Side-chain replacements in a minibinder against a YolD-like family protein

The target was a YolD-like family protein from Paenibacillus macquariensis, possibly a single domain of it.

Target sequence: MNAVPKPSGKKSTVSRPKRDDFELEELAEKIGEAKESSKRLRFVVWRNNDLIEGIVTELEPATQRVHIQTRDNGLLKILFIDILRADNIE

Starting binder sequence: MSEERKEILKKARELKKEIKRELKKRGFGVDSEFLMEVFFFVFFHFESNKPDDQDVDEFYKEFKDEYDEEYVELVVRIIKKFLKRLENQ

Modelled complex:
Amino acid sequence: MNAVPKPSGKKSTVSRPKRDDFELEELAEKIGEAKESSKRLRFVVWRNNDLIEGIVTELEPATQRVHIQTRDNGLLKILFIDILRADNIE
Amino acid sequence: MSEERKEILKKARELKKEIKRELKKRGFGVDSEFLMEVFFFVFFHFESNKPDDQDVDEFYKEFKDEYDEEYVELVVRIIKKFLKRLENQ
């Protein structure tokens, strides 16, 4: 056992915009509901200036990826935590 | 189902709190983004199927290179213990 206090465990310091637990839990719930209903959403993704619009087709819990079928850009597999916002398309 | 989803949310929150406590007990810092990955794992897995040890091992493989091995191993053990408790009610 090391005498030095252990760090947080994370190897990277890259930071996303801060979001509280409530916001992230609501995002997860909305994405899960959209997959169940095959509802088309508009996604804002961290470090991606293009809006991504598509249907959530699969949730891959072990890899934390959300599968989004787009009209023009094929199937995208996006890390959940990189999704900053998901809006309804009306 | 809205009621089923609310119950899954409650369980995911309980697990997140338990992991936070165990990390602090052992002198680890708490990485809120990693805890949200665990929350997401539980929440979305229960919407599809009950997670088992193989699902947790796949989660470990995804994150073992992003975080220190001891950190991920501890969290994985807590997840497996939690899931066993749910199985037994």
């Amino acid at each position: 056992m090391n005498a030095v206090p252990k760090p947080s465990g994370k190897k990277s310091t890259v930071s996303r915009p801060k979001r509280d637990d409530f916001e992230l839990e609501e995002l997860a719930e909305k994405i899960g509901e959209a997959k169940e209903s095959s509802k088309r959403l508009r996604f804002v993704v961290w470090r991606n200036n293009d809006l991504i619009e598509g249907i959530v087709t699969e949730l891959e819990p072990a890899t934390q990826r959300v599968h989004i079928q787009t009209r023009d850009n094929g199937l995208l597999k996006i890390l959940f935590i990189d999704i900053l916002r998901a809006d309804n398309i009306e | 189902m809205s009621e089923e989803r609310k119950e899954i949310l409650k369980k995911a929150r309980e697990l997140k709190k338990e992991i936070k406590r165990e990390l602090k007990k052992r002198g680890f810092g708490v990485d809120s983004e990693f805890l949200m990955e665990v929350f997401f794992f539980v929440f979305f897995h229960f919407e599809s199927n009950k997670p088992d040890d193989q699902d947790v091992d796949e989660f470990y493989k995804e994150f073992k290179d992003e975080y220190d091995e001891e950190y991920v191993e501890l969290v994985v053990r807590i997840i497996k213990k939690f899931l066993k408790r749910l199985e037994n009610q």

All structures and binding outcomes reported here came from computation, and none was measured.

(1) The replacement p.Phe44Tyr added a hydroxyl to a ring in binder helix 2 that lay against target Ala28, Ile31, Leu59 and Pro61. By the score, the mutant was level with the starting design, which remained the incumbent. Tyrosine kept most of the packing, traded target Ile31 for Gly32, and hydrogen-bonded to the backbone of Ala28 and Gly32. Those bonds may only have repaid the cost of removing water from the hydroxyl.

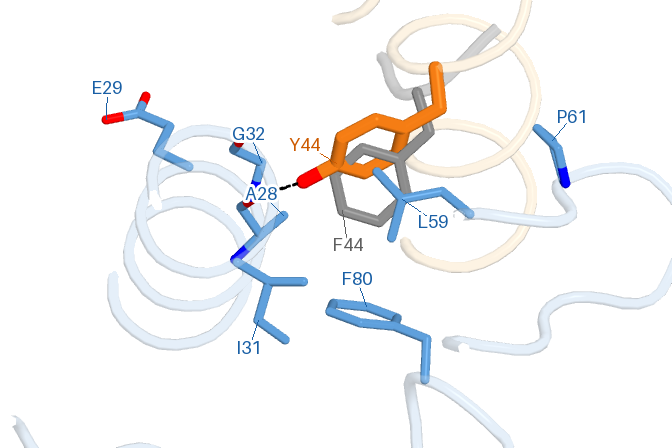
The site of p.Phe44Tyr, with the old side chain gray, the new one orange, and target residues including Ala28, Gly32 and Pro61 blue. These views use one predicted model apiece and draw its polar contacts as dashes; some don't hold up in repeat predictions, and the text doesn't count them.

(2) Two replacements, p.Arg5Gln and p.Phe28Ile, came together. In binder helix 1, Arg5 had touched target Glu33 and formed a salt bridge with Glu36, while the loop residue Phe28 rested on target Lys6. Predicted binding was essentially unchanged, and neither was kept. The pose shifted: Gln5 met target Gly32, Ile28 found no lasting partner, and binder Ser2 hydrogen-bonded to target Glu36, perhaps offsetting the lost salt bridge.

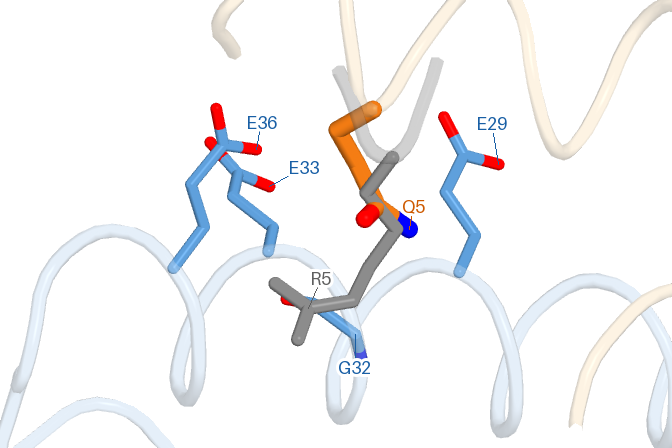
The site of p.Arg5Gln near target Gly32, Glu33 and Glu36, with the old binder superposed on the new pose.

(3) This mutant combined p.Arg5Tyr, p.Phe41Ser and p.Asp55Tyr. Binder Arg5 had paired with target Glu36, Phe41 in helix 2 had covered target Pro61 and Ala62, and Asp55 in helix 3 had grazed Ala62. The score scarcely distinguished it from the incumbent, which stayed. The mutant could not be placed reliably on the target, so the tie was weak evidence that these side chains were dispensable.

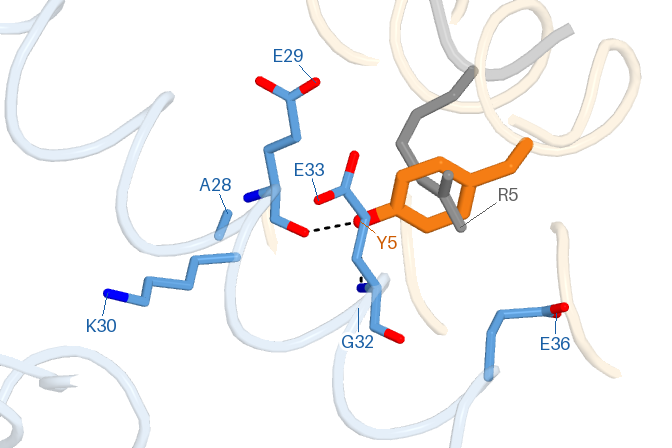
The site of p.Arg5Tyr near target Glu29, Glu33 and Glu36.

(4) In p.Ser32Ile, a branched hydrophobic residue replaced a serine in binder helix 2 that had no persistent target contact. The change was predicted to improve binding, and the mutant became the incumbent. Ile32 packed against target Asp21, and binder Arg13 and Lys20 gained salt bridges to target Glu29 and Asp21, although binder Phe43 lost some packing. The larger side chain probably made use of surface that serine could not reach.

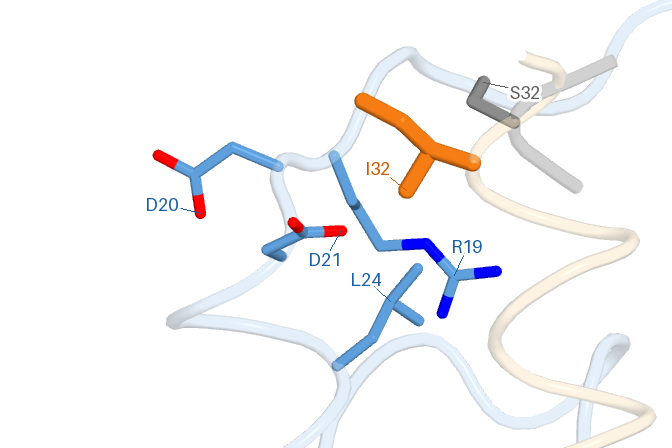
The site of p.Ser32Ile near target Asp20, Asp21 and Leu24.

(5) Tyr71, in binder helix 4, lay on target Ser8 and Gly9 and hydrogen-bonded to the Ser8 backbone. Its replacement, p.Tyr71Gln, was inferior by the score and was dropped. Glutamine only brushed Gly9, and the backbone hydrogen bond from binder Gly29 to target Pro7 also disappeared. A broad ring apparently held this flexible N-terminal stretch of the target better than a slender polar chain did.

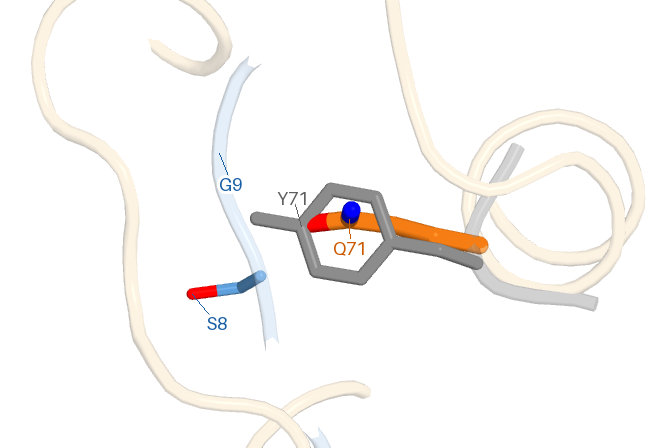
The site of p.Tyr71Gln beside target Ser8 and Gly9.

(6) The pair p.Phe40Tyr and p.Tyr71Arg altered two binder rings. Phe40 in helix 2 had nestled among target Leu59, Pro61, Gln64, Val66 and Phe80, and Tyr71 had held target Ser8 and Gly9. Together they were predicted to impair binding severely and were discarded. No dependable pose emerged. A hydroxyl in a largely nonpolar pocket could have been costly, as could an arginine beside a lysine-rich loop.

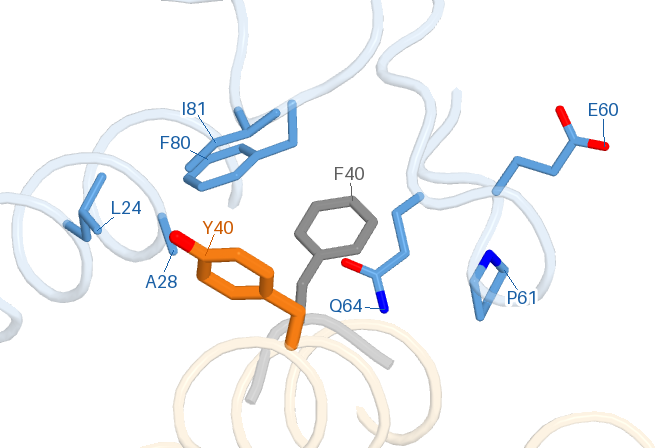
The site of p.Phe40Tyr near target Pro61, Gln64 and Phe80.

(7) Both p.Ser2Lys and p.Asp68Tyr fell in binder loops. Ser2 had no regular partner, whereas Asp68 touched target Gly9 and shared a backbone hydrogen bond with it. The mutant proved far inferior by the score and was not retained. Its placement was uncertain. Because aspartate often caps the start of a helix, its loss just before helix 4 may have disturbed that backbone pairing, though Lys2 could also have contributed.

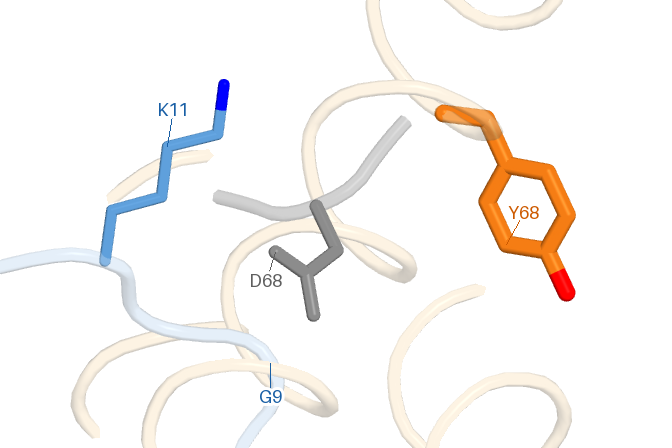
The site of p.Asp68Tyr near target Gly9 and Lys11, with the mutant superposed on the earlier pose.

(8) The next mutant carried p.Gly29Leu, p.Met36Gln and p.Asp68Arg. The binder loop residues Gly29 and Asp68 had bonded, backbone to backbone, with target Pro7 and Gly9, and Met36 in helix 2 had contacted target Leu24, Glu25 and Phe80. Predicted binding was greatly impaired, leaving the incumbent in place. Without a trustworthy pose, the cause stayed open: the loops may have been distorted, or glutamine may have suited its nonpolar neighbors poorly.

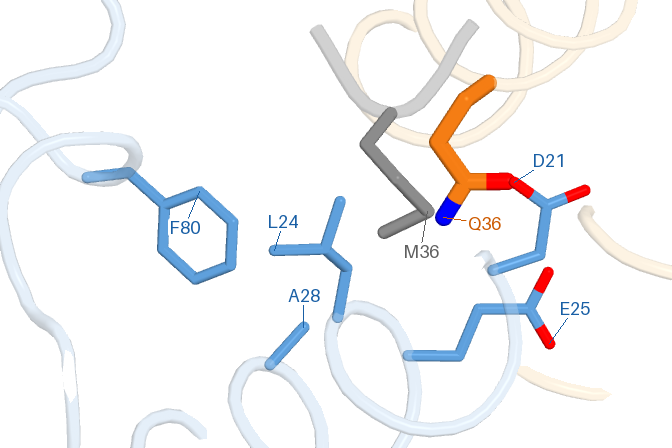
The site of p.Met36Gln near target Leu24, Glu25 and Phe80.

(9) The adjacent replacements p.Gly27Ala and p.Phe28Tyr changed binder loop residues that only skimmed target Pro7. The mutant was neither superior nor inferior by the score and was set aside. Ala27 lightly touched target Lys6, and Tyr28 packed against it. Contact with a mobile lysine at the edge of the interface presumably added little.

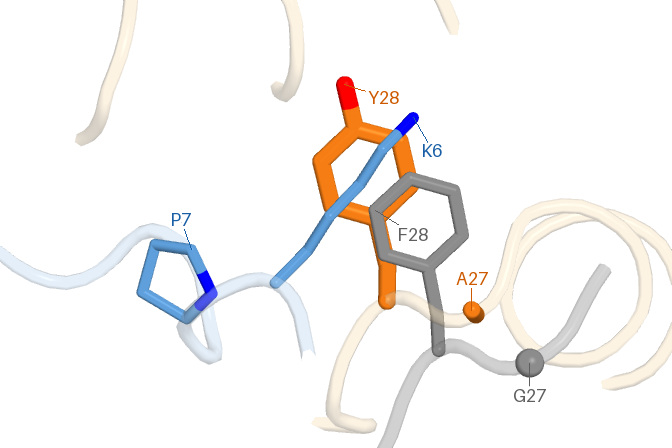
The sites of p.Gly27Ala and p.Phe28Tyr beside target Lys6 and Pro7.

(10) The replacements p.Asp31Glu, p.Lys64Arg and p.Tyr67His all faced the target's N-terminal stretch. Binder Asp31, in a loop, and Lys64, in helix 3, had only glancing contacts with target Lys10 and Lys11, respectively; the loop residue Tyr67 lay on target Gly9 and Lys10. A large impairment of binding was predicted, and the set was rejected. The pose was unresolved. Shrinking the Tyr67 ring was a plausible cause, but was not separated from the two charge-preserving changes.

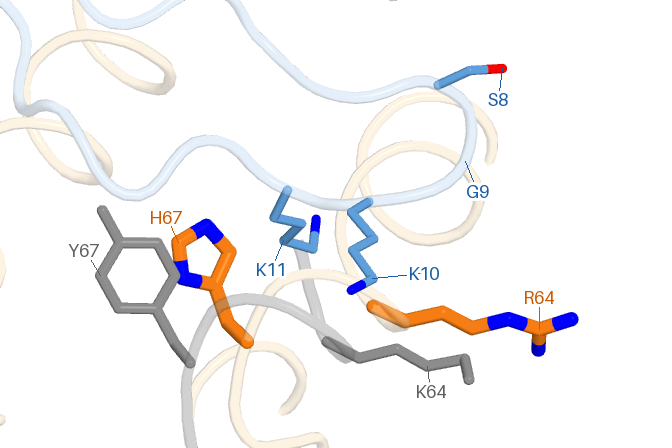
The sites of p.Tyr67His and p.Lys64Arg near target Gly9, Lys10 and Lys11.

(11) Here p.Asp31Gln neutralized a binder residue just within reach of target Lys10, and p.Phe40Tyr again altered the ring seated against target Leu59, Val66 and Phe80. The score rated the mutant inferior, and the incumbent stood. No credible pose was found. Both mutants containing Tyr40 had lost ground, suggesting that the pocket disfavored a hydroxyl, although neither tested it alone.

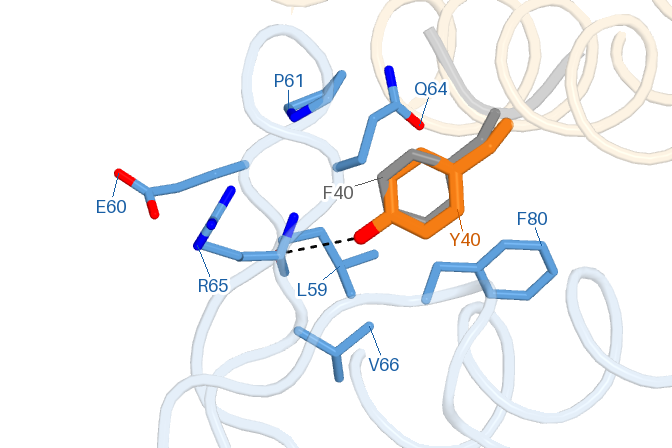
The site of p.Phe40Tyr near target Leu59, Val66 and Phe80.

(12) The single replacement p.Tyr67Leu removed the binder loop ring that covered target Gly9 and Lys10. It was predicted to impair binding and was not adopted. The arrangement of the complex became uncertain. Taken with the histidine mutant, this suggested that a large, flat ring suited the exposed glycine backbone and lysine stem, and that hydrophobicity alone was insufficient.

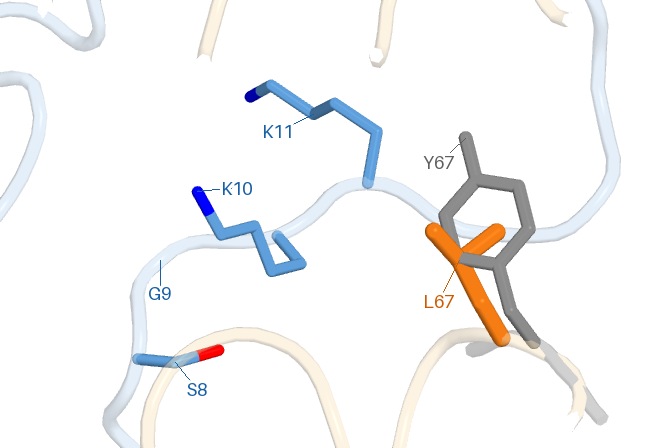
The site of p.Tyr67Leu beside target Gly9 and Lys10.

(13) In binder helix 1, p.Leu9Ala shortened a side chain resting on target Glu29, while p.Asp68Trp enlarged the loop residue paired with the backbone of target Gly9. By the score this mutant was greatly inferior, and it was abandoned. It had no well-defined pose. Tyrosine, arginine and tryptophan at position 68 had each accompanied a large loss, which implicated the aspartate without excluding the companion replacements.

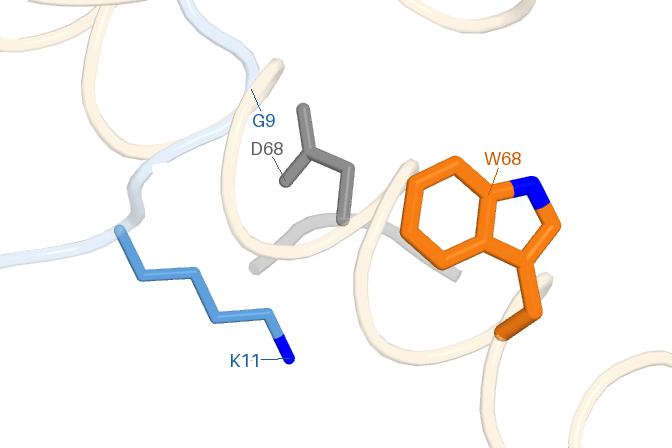
The site of p.Asp68Trp near target Gly9 and Lys11, with the mutant superposed on the earlier pose.

(14) The combination p.Arg5Lys, p.Leu9Arg and p.Phe41Ile affected binder helices 1 and 2. Arg5 had engaged target Gly32 through packing and a backbone hydrogen bond, and Glu36 through a salt bridge; Leu9 and Phe41 had touched target Glu29 and Pro61, respectively. The prediction was for impaired binding, so none was kept. The pose was too doubtful to interpret, but extra positive charge facing the acidic target helix had evidently not been enough.

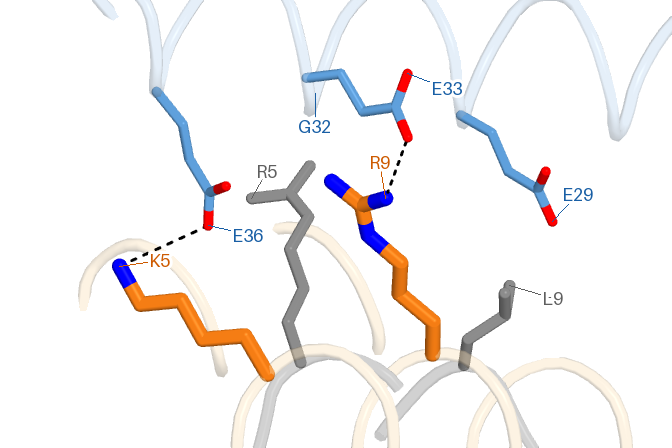
The sites of p.Arg5Lys and p.Leu9Arg near target Glu29, Gly32 and Glu36.

(15) Another mutant joined p.Leu9Met, p.Phe28Gln and p.Glu33Phe. Binder Leu9 had met target Glu29, Phe28 had grazed target Pro7, and Glu33 in helix 2 had formed a salt bridge with target Arg16 while touching Ile81. Binding was predicted to be much impaired, and the incumbent was retained. No convincing placement resulted. Phenylalanine could not preserve the charge pair, a possible explanation that the other replacements left unconfirmed.

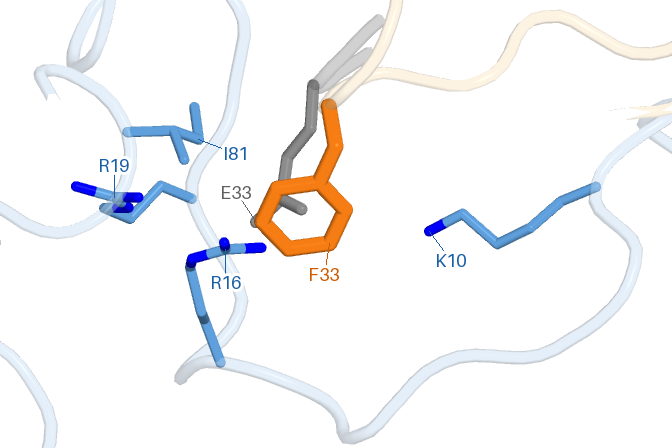
The site of p.Glu33Phe near target Lys10, Arg16 and Ile81, with the mutant superposed on the earlier pose.

(16) With p.Met36Ala came p.Glu70Gln. Binder Met36 had reached target Leu24, Glu25 and Phe80, whereas Glu70 in helix 4 had no sustained contact. The mutant was far superior by the score and became the incumbent. Ala36 touched only target Leu24, and Gln70 remained clear of the target. Alanine favors helices and may have relieved crowding that methionine or glutamine would cause, but the removal of a charge at position 70 could also have mattered.

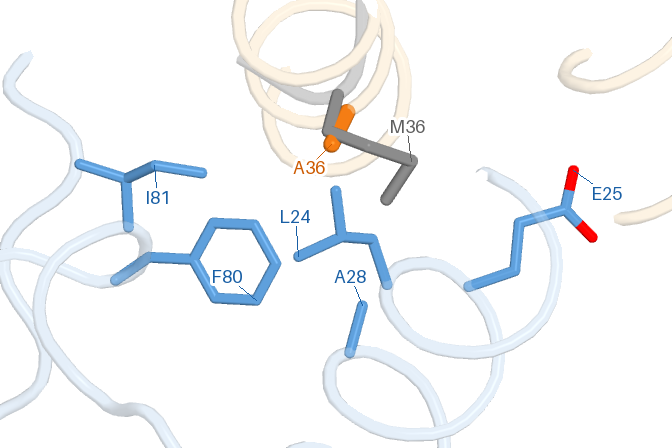
The site of p.Met36Ala near target Leu24, Glu25 and Phe80.

(17) In the new incumbent, binder Arg5 only brushed target Glu29, Gly32, Glu33 and Glu36. The replacement p.Arg5Leu was predicted to impair binding and was discarded. Leu5 made similarly faint contacts, and polar interactions were gained elsewhere, so the contacts did not account for the loss. Longer-range attraction to the glutamates may have helped here, although earlier mutants lacking this charge had tied on a different background.

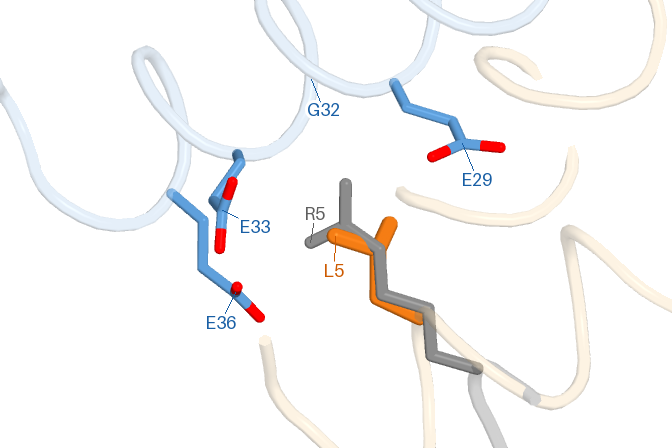
The site of p.Arg5Leu near target Glu29, Glu33 and Glu36.

(18) Two charges in binder helix 3 were removed by p.Glu62Val and p.Lys64Leu. Glu62 had touched target Thr63 and paired with Arg65, and Lys64 had skimmed target Lys11. The score showed no appreciable difference, and the incumbent stayed. Val62 retained the Thr63 contact without the salt bridge, and Leu64 made a backbone hydrogen bond to Lys11. New salt bridges from binder Glu66 to target Lys10 and Arg16 may have balanced the losses.

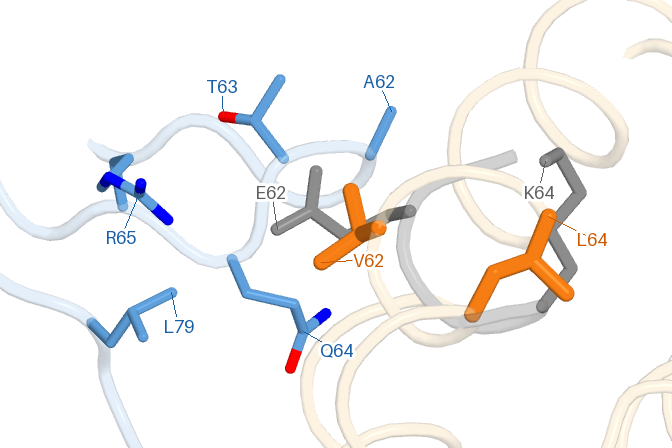
The sites of p.Glu62Val and p.Lys64Leu with target Thr63, Gln64 and Arg65.

(19) This mutant brought together p.Phe28Trp, p.Glu37Lys and p.His45Gln. Binder Phe28 had lightly touched target Lys6 and Pro7. In helix 2, Glu37 had packed on target Gln64 and Ile81, with a backbone hydrogen bond to Gln64, and His45 had rested on target Pro61. The set was predicted to improve binding and was carried forward. Trp28 settled onto Pro7, while Lys37 and Gln45 preserved their predecessors' contacts, though Lys37 came near the like-charged target Arg16. Binder Asp31 and Glu66 gained interactions with target Lys10. Tryptophan against proline was a plausible source of the gain, but no replacement was isolated.

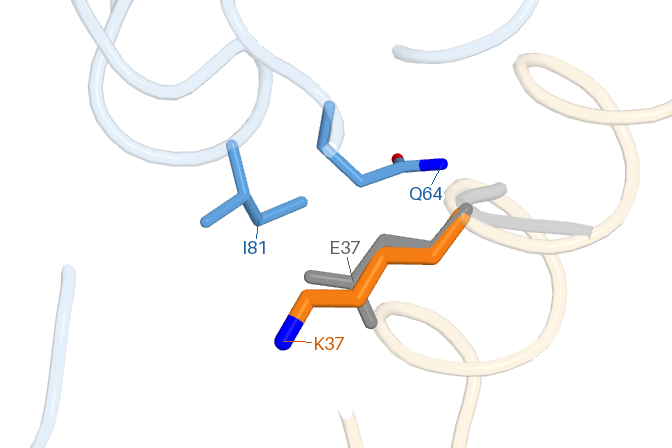
The site of p.Glu37Lys beside target Gln64 and Ile81.

That mutant was the best overall, far superior to the starting design by the score and with a confidently predicted interface. It carried p.Phe28Trp, p.Ser32Ile, p.Met36Ala, p.Glu37Lys, p.His45Gln and p.Glu70Gln.

Final binder sequence: MSEERKEILKKARELKKEIKRELKKRGWGVDIEFLAKVFFFVFFQFESNKPDDQDVDEFYKEFKDEYDEQYVELVVRIIKKFLKRLENQ

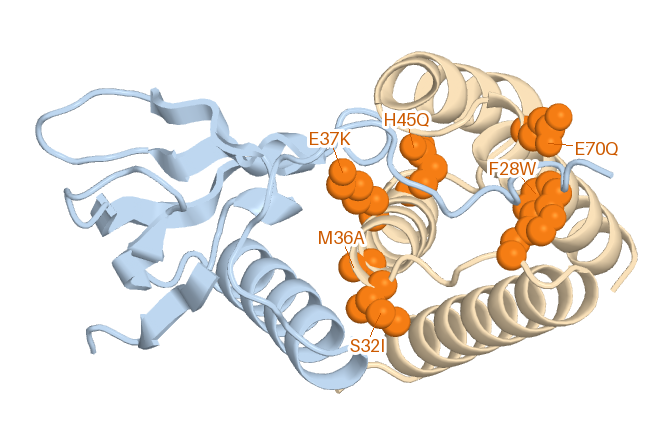
The final complex, with the target pale blue, the binder pale orange, and side chains differing from the start as orange spheres.

The predictions favored an aromatic core on binder helix 2, with Phe40 among target Leu59, Val66 and Phe80, flanked by Phe39, Phe41 and Phe44. They also favored isoleucine at binder position 32, finally packed on target Asp20, and, less certainly, a small residue at 36 against target Leu24. Around this core, basic binder residues 5, 13, 16 and 20 faced target Asp21, Glu25, Glu29 and Glu36, while acidic residues 33, 62 and 66 met target Lys10, Arg16 and Arg65.

Along target Pro7 to Lys11, the favored binder offered rings at 28, 67 and 71 and backbone hydrogen bonds from Gly29, Asp31, Glu66 and Asp68. Single replacements argued against leucine at binder positions 5 and 67 and glutamine at 71. On the weaker evidence of combined replacements, the predictions also discouraged a hydroxyl on Phe40, bulky residues in place of Asp68, and loss of the Glu33 charge.